Q: How does a small helical protein grip a surface of strands and loops where greasy side chains lie among polar and charged ones?

A: It has to cover the greasy parts without stranding polar groups away from water. That is the problem posed by this WG repeat-containing protein from Campylobacter. The structures and binding effects discussed here may be plausible, but all are computed, not measured.

Q: The target sequence is: MDKSGKFILDPIFDYTLGFSENIAGINLNEKWGFIDKNGEIIINPIFDNVSNFKENLASVKINGKYGFIDKNGKFAIKPIFDKVYSFNQGIAKVKLNEKWGLIDKNGNFIVEPIFDDIDYY

The starting binder, a 74-residue minibinder, is: DESISEEIIEVIREIMQLLKNSKDKKLKKFVIYIILLYMTSGADAEEFLKILKKMRKELKKNNGKDKGDDDEEQ

Here is the predicted structure of the unmutated complex.
């Protein structure tokens, strides 16, 4: 009997982020998803990278781009960014076309990333 | 009256509007850098808002001087 060598170990987690806002990121077969406090998968492992949930949103990477999902796994902000940071105080730092900006929780720019680098900021 | 996050966003938007027509590239870069630094530094929201309000106040004074003096002397 190897309770760990089949289902219980393999389908549970290769890696896990700690719980944040009652949800934890888990990595299974090199994809990230999320579980609840009972260990039940609530967001299937389909993402290449995730953050913890903060302010009800988590950053996720899929198809080479970052976006943000809600706790139901639905995109609140579609994956268009090259890099993102977690929301803090309703604002997230994001990178688009190699330039940094700030967005609100609806994905609207507060500080726009401009094509012509630092000359416009 | 409003959440502090909404006030922070509003003040940042006002700052960005005040910077929109500025020809002082160093000032623009400095202001944006400070905003980004505070976003990533873990500073509490009230301290961040206080700094943003000081920036807004100084930028309003500079815009008044730019209109009264000369906007081409960088």

Where do they meet?

A: The binder's first helix lays Ile9, Ile12 and Met16 across the target's Ile91, Ile110 and Val111. Its second helix brings Leu36 and Met39 against the target's Leu102. Each variant is compared with the parent, the best design so far.

Q: Take Ile9→Ala + Arg13→Lys + Lys25→Arg + Lys29→Arg. Ile9 touches the target's Ile91 and Ile110, Arg13 touches Ile110 and forms a salt bridge with Asp104, Lys29 grazes Ile118 and Tyr121, and Lys25 has no steady partner. Is this variant predicted to bind less well?

A: Yes, less well, and no reliable binding arrangement emerges. Shrinking Ile9 probably removes hydrophobic cover, though the four replacements cannot be judged separately.

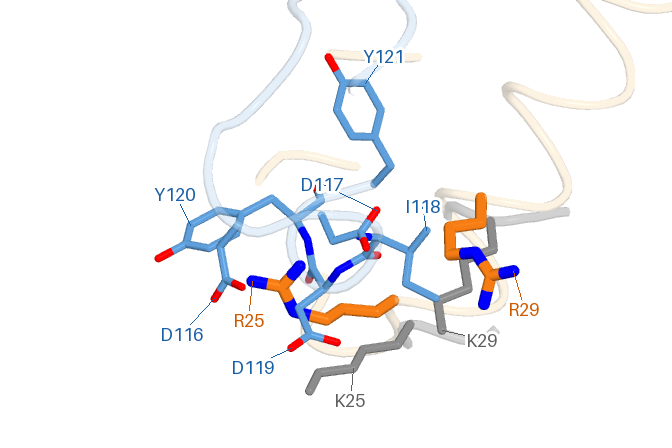
Lys25→Arg and Lys29→Arg, overlaid on the parent's pose near target residues Asp116 to Tyr121, with old side chains gray, new ones orange and the target's blue. Here and below, any dashes link polar atoms that lie close in one sampled model; the discussion ignores those that don't recur across predictions.

Q: The binder's Ala45, in the third helix, rests against the target's Gln89. How does Ala45→Arg change predicted binding?

A: It erodes it, and the binder's placement becomes uncertain. A long, charged side chain may not fit where a methyl group sits against this loop.

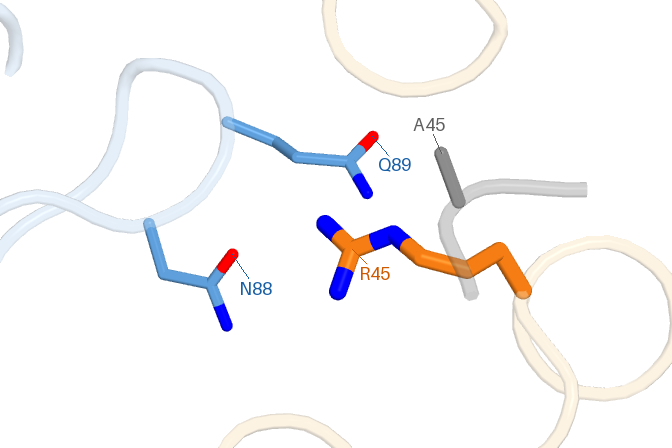
Ala45→Arg beside the target's Asn88 and Gln89.

Q: Phe48, in the same helix, only brushes the target's Gln89. Does Phe48→Leu reduce the modelled hold?

A: No, the hold becomes firmer, and this variant becomes the parent. Leu48 makes no lasting target contact, but the binder's Ile35 now meets Leu102, and Tyr38 meets Gln89 and Ile91. Leu36 leaves Lys93 and Leu102, and Arg13 leaves Ile110. The smaller side chain may let the helices settle differently.

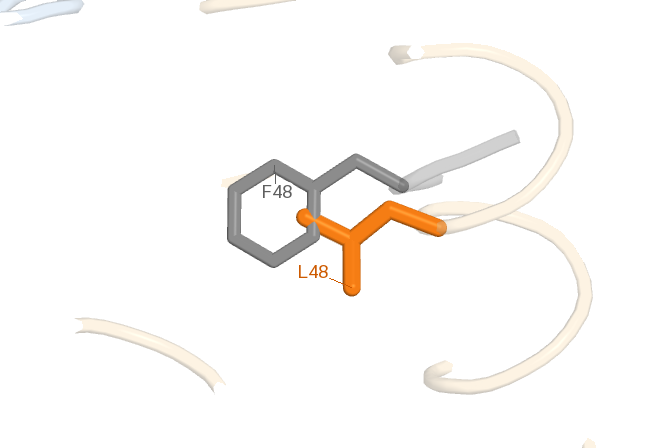
Phe48→Leu, with the old binder overlaid on the new pose and no target residue near enough to draw.

Q: Met39, in the second helix, lies against the target's Ile91 and Ala92. Does Met39→Leu make a better binder in the predictions?

A: No, a worse one. Leu39 keeps Ile91 and makes a backbone hydrogen bond to Asn88, but loses Ala92. Despite new contacts elsewhere, Ile35 and Tyr38 lose theirs. Branched leucine may fit this setting less easily than flexible methionine.

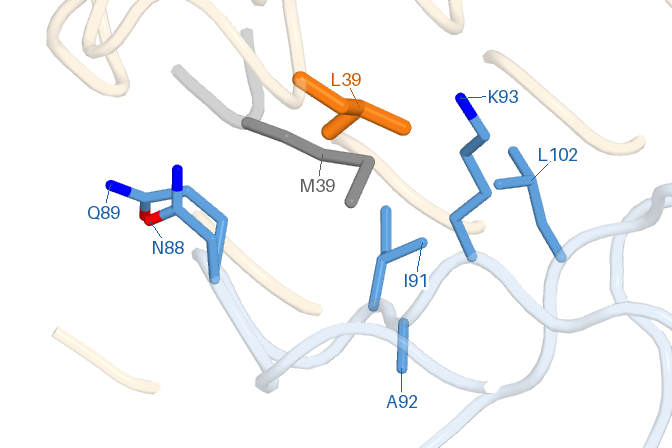
Met39→Leu among the target's Asn88, Ile91, Ala92 and Leu102.

Q: I'm tempted to skip Tyr33→Leu, where the second helix touches the target's Tyr121. Would I miss a better binder?

A: No, predicted binding declines. Leu33 still reaches Tyr121, but the binder shifts. Lys29 gains a salt bridge to the target's Asp117, while Ile32, Ile35 and Tyr38 part from Val111, Leu102 and Gln89 respectively. That lost packing may outweigh the new charge pair.

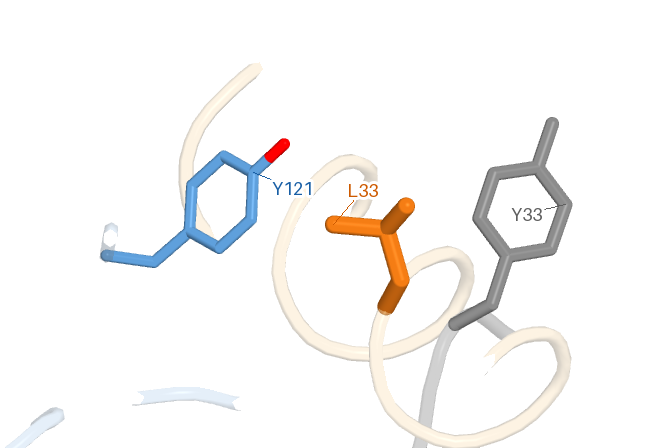
Tyr33→Leu next to the target's Tyr121.

Q: Next is Ser5→Gln + Lys28→Met + Leu37→Lys. Ser5 hydrogen-bonds to the backbone of the target's Gln89, and the other two have no regular partners. Is binding expected to be weaker?

A: No, stronger, and all three enter the parent. Gln5 keeps the hydrogen bond and also rests against Gln89, Met28 reaches the target's Phe115, and Lys37 stays clear. Although Met39 loses Ala92, the added packing at both ends of the site plausibly helps. No single replacement can take the credit.

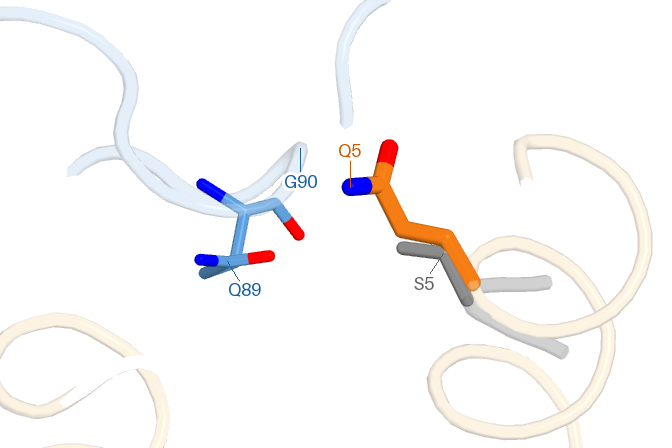
Ser5→Gln by the target's Gln89 and Gly90.

Q: Met28 now touches the target's Phe115, and Tyr38 touches Gln89 and Ile91. What does Met28→Arg + Tyr38→Gln do to computed binding?

A: It weakens it. Neither new side chain keeps a steady contact, and the binder moves, with Leu36 taking over from Ile35 at Leu102. Both replacements put more polar groups opposite hydrophobic surface, which probably explains the loss.

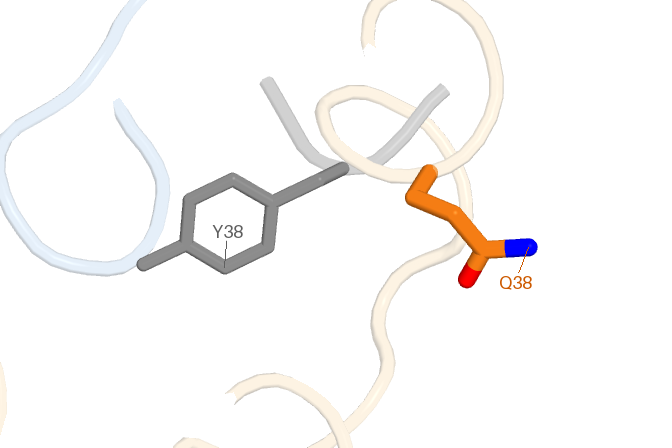
Tyr38→Gln, with the old binder overlaid on the new pose and no target residue within drawing range.

Q: Consider Arg13→Lys + Met39→Leu + Lys65→Pro + Asp71→Ala. Arg13 bonds to the target's Asp104 and the Phe109 backbone, Met39 touches Asn88 and Ile91, and the others are off the interface. Does the predicted hold loosen?

A: No, it is about the same, so the parent stays. Lys13 trades both polar links for contact with Ile110, and Leu39 adds Gln89. The binder shifts, bringing Lys25 and Lys29 onto the target's Phe115 loop while Ile35 and Tyr38 lose their contacts. Gains may be offsetting losses.

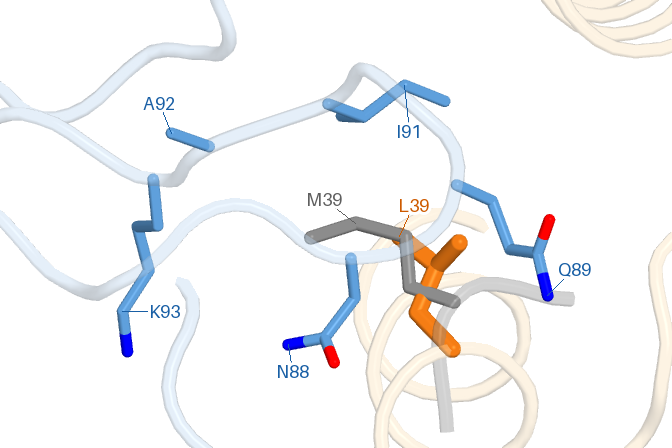
Met39→Leu near the target's Asn88, Gln89 and Ile91.

Q: Leu36 skims the target's Ile118 and Asp119, while Met39 sits against Asn88 and Ile91. Is Leu36→Ile + Met39→Asp a predicted improvement?

A: No, it is far worse. Ile36 rests on Ile118, but Asp39 leaves Ile91 and keeps only Asn88, now with a backbone hydrogen bond. Tyr38 also loses its contacts. A carboxylate is costly to remove from water and cannot cover isoleucine well, so Asp39 is the likelier cause.

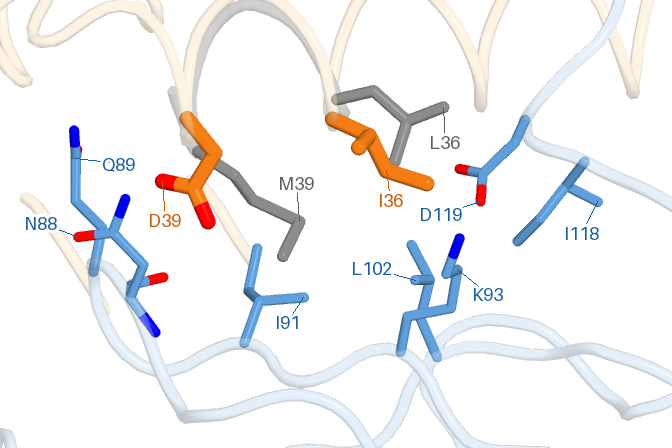
Leu36→Ile and Met39→Asp with the target's Asn88, Ile91, Leu102 and Ile118.

Q: Arg13→Ser + Tyr38→Met + Met39→Trp alters the link to the target's Asp104 and Phe109, plus the pair lying on Ile91 and its neighboring loop. Would dropping it cost me a better binder?

A: No, it is predicted to bind far worse, with no dependable placement. Serine is probably too short to reach Asp104, and tryptophan may crowd the site, but their effects cannot be separated from that of Met38.

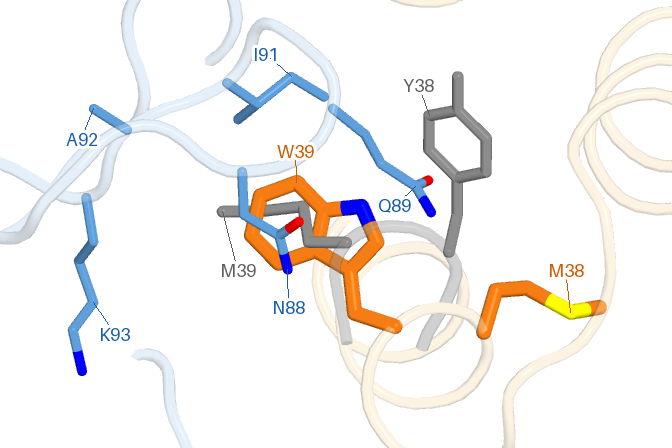
Tyr38→Met and Met39→Trp near the target's Asn88, Gln89 and Ile91.

Q: Leu59, in the third helix, has no steady target contact. Is Leu59→Val predicted to bind less well?

A: No, about as well, and it is not kept. Val59 also stays off the target, which may explain the tolerance. Elsewhere, Arg13 gains Ile110, Lys29 gains Phe115 and Tyr38 loses Ile91.

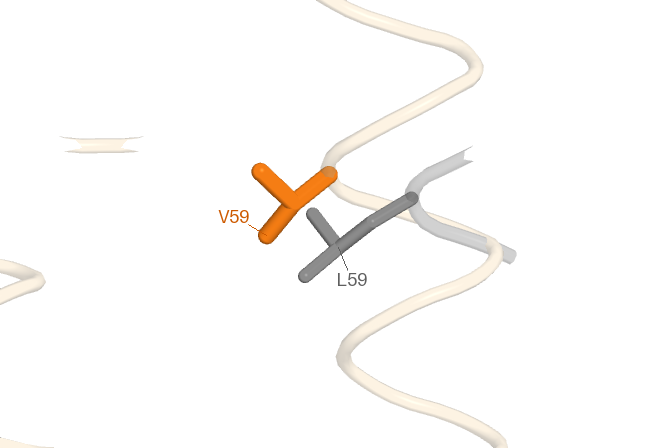
Leu59→Val, with no target residue close enough to show.

Q: Gln5 rests on the target's Gln89 and hydrogen-bonds to its backbone. How does Gln5→Tyr affect modelled binding?

A: It lowers it. Tyr5 still touches Gln89, but the hydrogen bond is gone. Serine and glutamine both supply that bond, suggesting that it matters more here than added bulk.

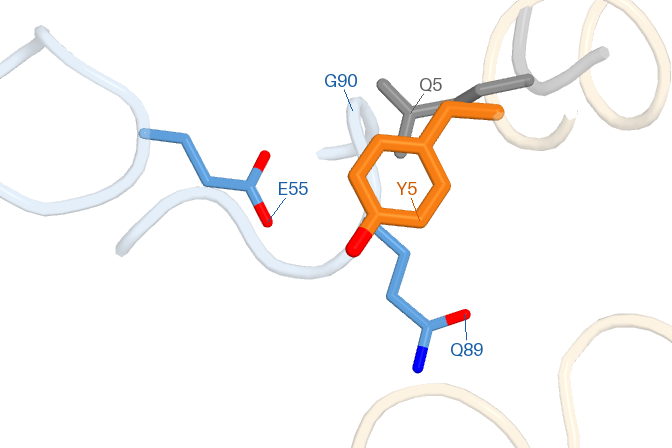
Gln5→Tyr with the target's Glu55, Gln89 and Gly90.

Q: Neither Thr40 in the second helix nor Arg56 in the third holds a target contact. Does Thr40→His + Arg56→Lys reduce the expected grip?

A: No, it tightens, and both join the parent. Neither new residue steadily touches the target. Lys29 gains Phe115 and Tyr38 loses Ile91, but that also happens with Leu59→Val and Gln5→Tyr, so the contacts do not explain the gain.

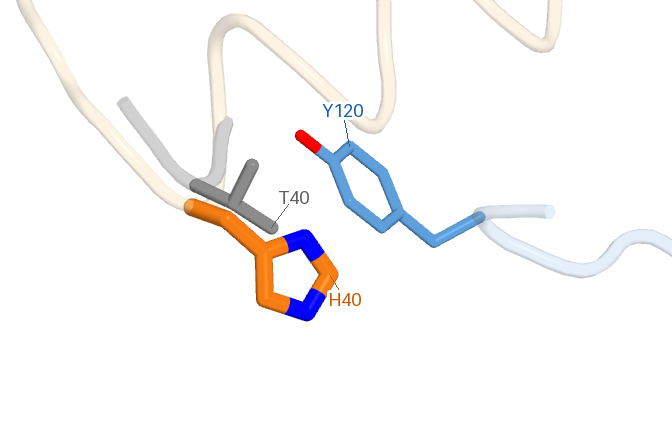
Thr40→His near the target's Tyr120.

Q: Lys29 now lies on the target's Phe115, Tyr38 touches Gln89, and Lys37 is free. Does Lys29→Leu + Lys37→Ser + Tyr38→Phe give a better predicted binder?

A: No, a poorer one. Leu29 and Phe38 keep the same partners, Ser37 grazes Tyr120, and Leu36 gains Ile118, so the contacts offer no clear reason. Removing two positive charges near an acidic stretch of the target might contribute.

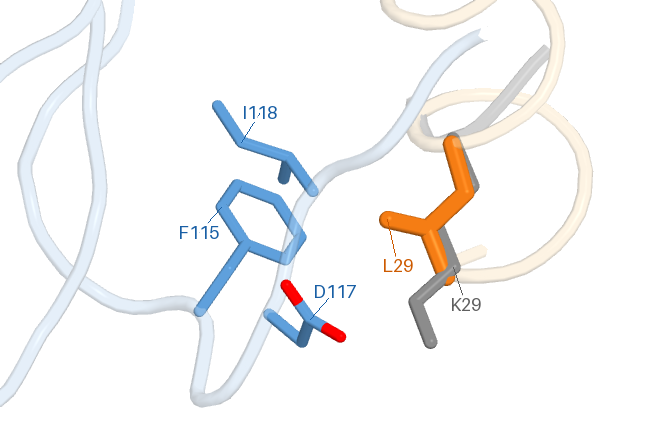
Lys29→Leu beside the target's Phe115, Asp117 and Ile118.

Q: Leu18, in the first helix, has no lasting contact with the target. If I set Leu18→Ile aside, do I lose a better binder?

A: No, computed binding falls, although the contacts are unchanged. Isoleucine branches close to the backbone and suits helices less well, so the cost may lie within the binder.

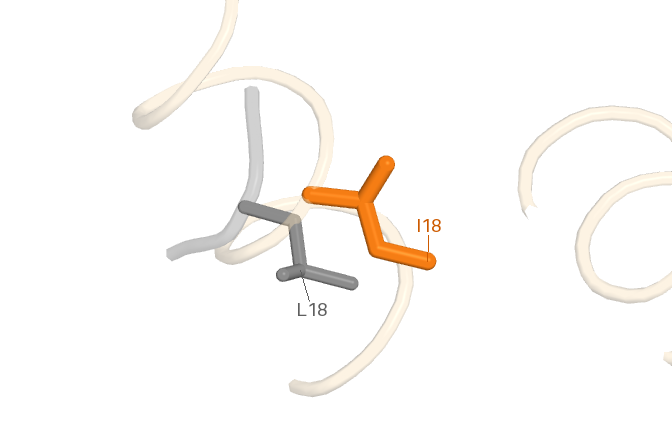
Leu18→Ile, with no target residue near enough to appear.

Q: Try Ile8→Val + Tyr33→Lys + Ile35→Val + Glu73→Gln. Tyr33 touches the target's Tyr121, Ile35 touches Leu102, and the other two lack steady partners. Is this variant predicted to bind less well?

A: No, it binds better in the model, and all four are kept. Val35 retains Leu102, Lys33 lets go of Tyr121, and Val8 and Gln73 stay off the target. The Tyr121 contact therefore seems dispensable. A more positive charge may suit the acidic surface nearby, but no replacement is isolated.

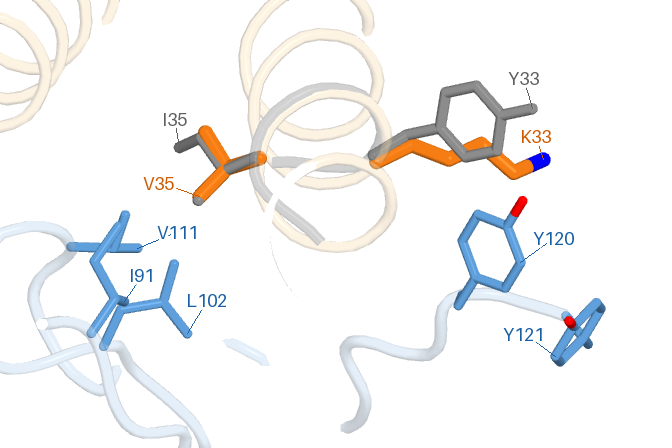
Tyr33→Lys and Ile35→Val with the target's Leu102, Val111, Tyr120 and Tyr121.

Q: Which design is best overall?

A: That one, with a confidently modelled interface and far better predicted binding than the start. It carries Ser5→Gln + Ile8→Val + Lys28→Met + Tyr33→Lys + Ile35→Val + Leu37→Lys + Thr40→His + Phe48→Leu + Arg56→Lys + Glu73→Gln.

Its sequence is: DESIQEEVIEVIREIMQLLKNSKDKKLMKFVIKIVLKYMHSGADAEELLKILKKMKKELKKNNGKDKGDDDEQQ

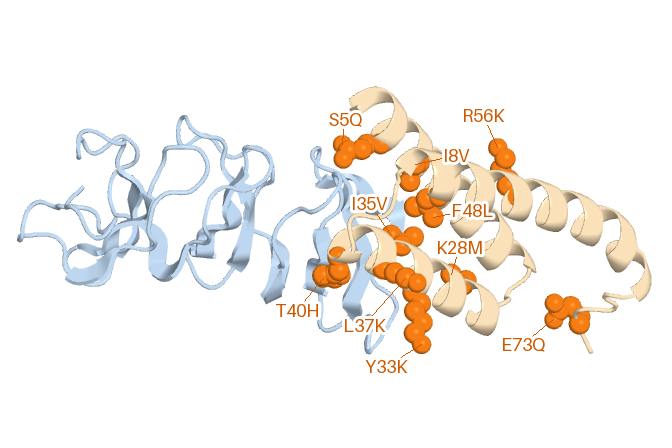
The whole final complex, with the target pale blue, the binder pale orange and side chains that differ from the start as orange spheres.

Q: What does this target want from a binder?

A: The predictions favor hydrophobic cover along the strands: the binder's Ile9, Ile12 and Met16 over the target's Ile91, Ile110 and Val111, Val35 on Leu102, and flexible Met39 on Ile91 and Ala92. At one end, Met28, Lys29 and Ile32 gather around the target's Phe115, with Leu36 beside Asp119 and Tyr120. At the other, Tyr38 covers Gln89 and Ile91.

They also favor polar partners at the edges: Gln5 hydrogen-bonding to the target's Gln89, and Arg13 linking to Asp104 and the Phe109 backbone, though lysine there is tolerated in one combination. Away from direct contact, leucine is preferred at binder positions 18 and 48.

They disfavor tyrosine at position 5, leucine at 33, arginine at 45 and, on its own, leucine at 39. With less certainty, since these replacements come in groups, they argue against shrinking Ile9 or Arg13, putting Arg28 and Gln38 opposite greasy surface, or placing aspartate or tryptophan at 39.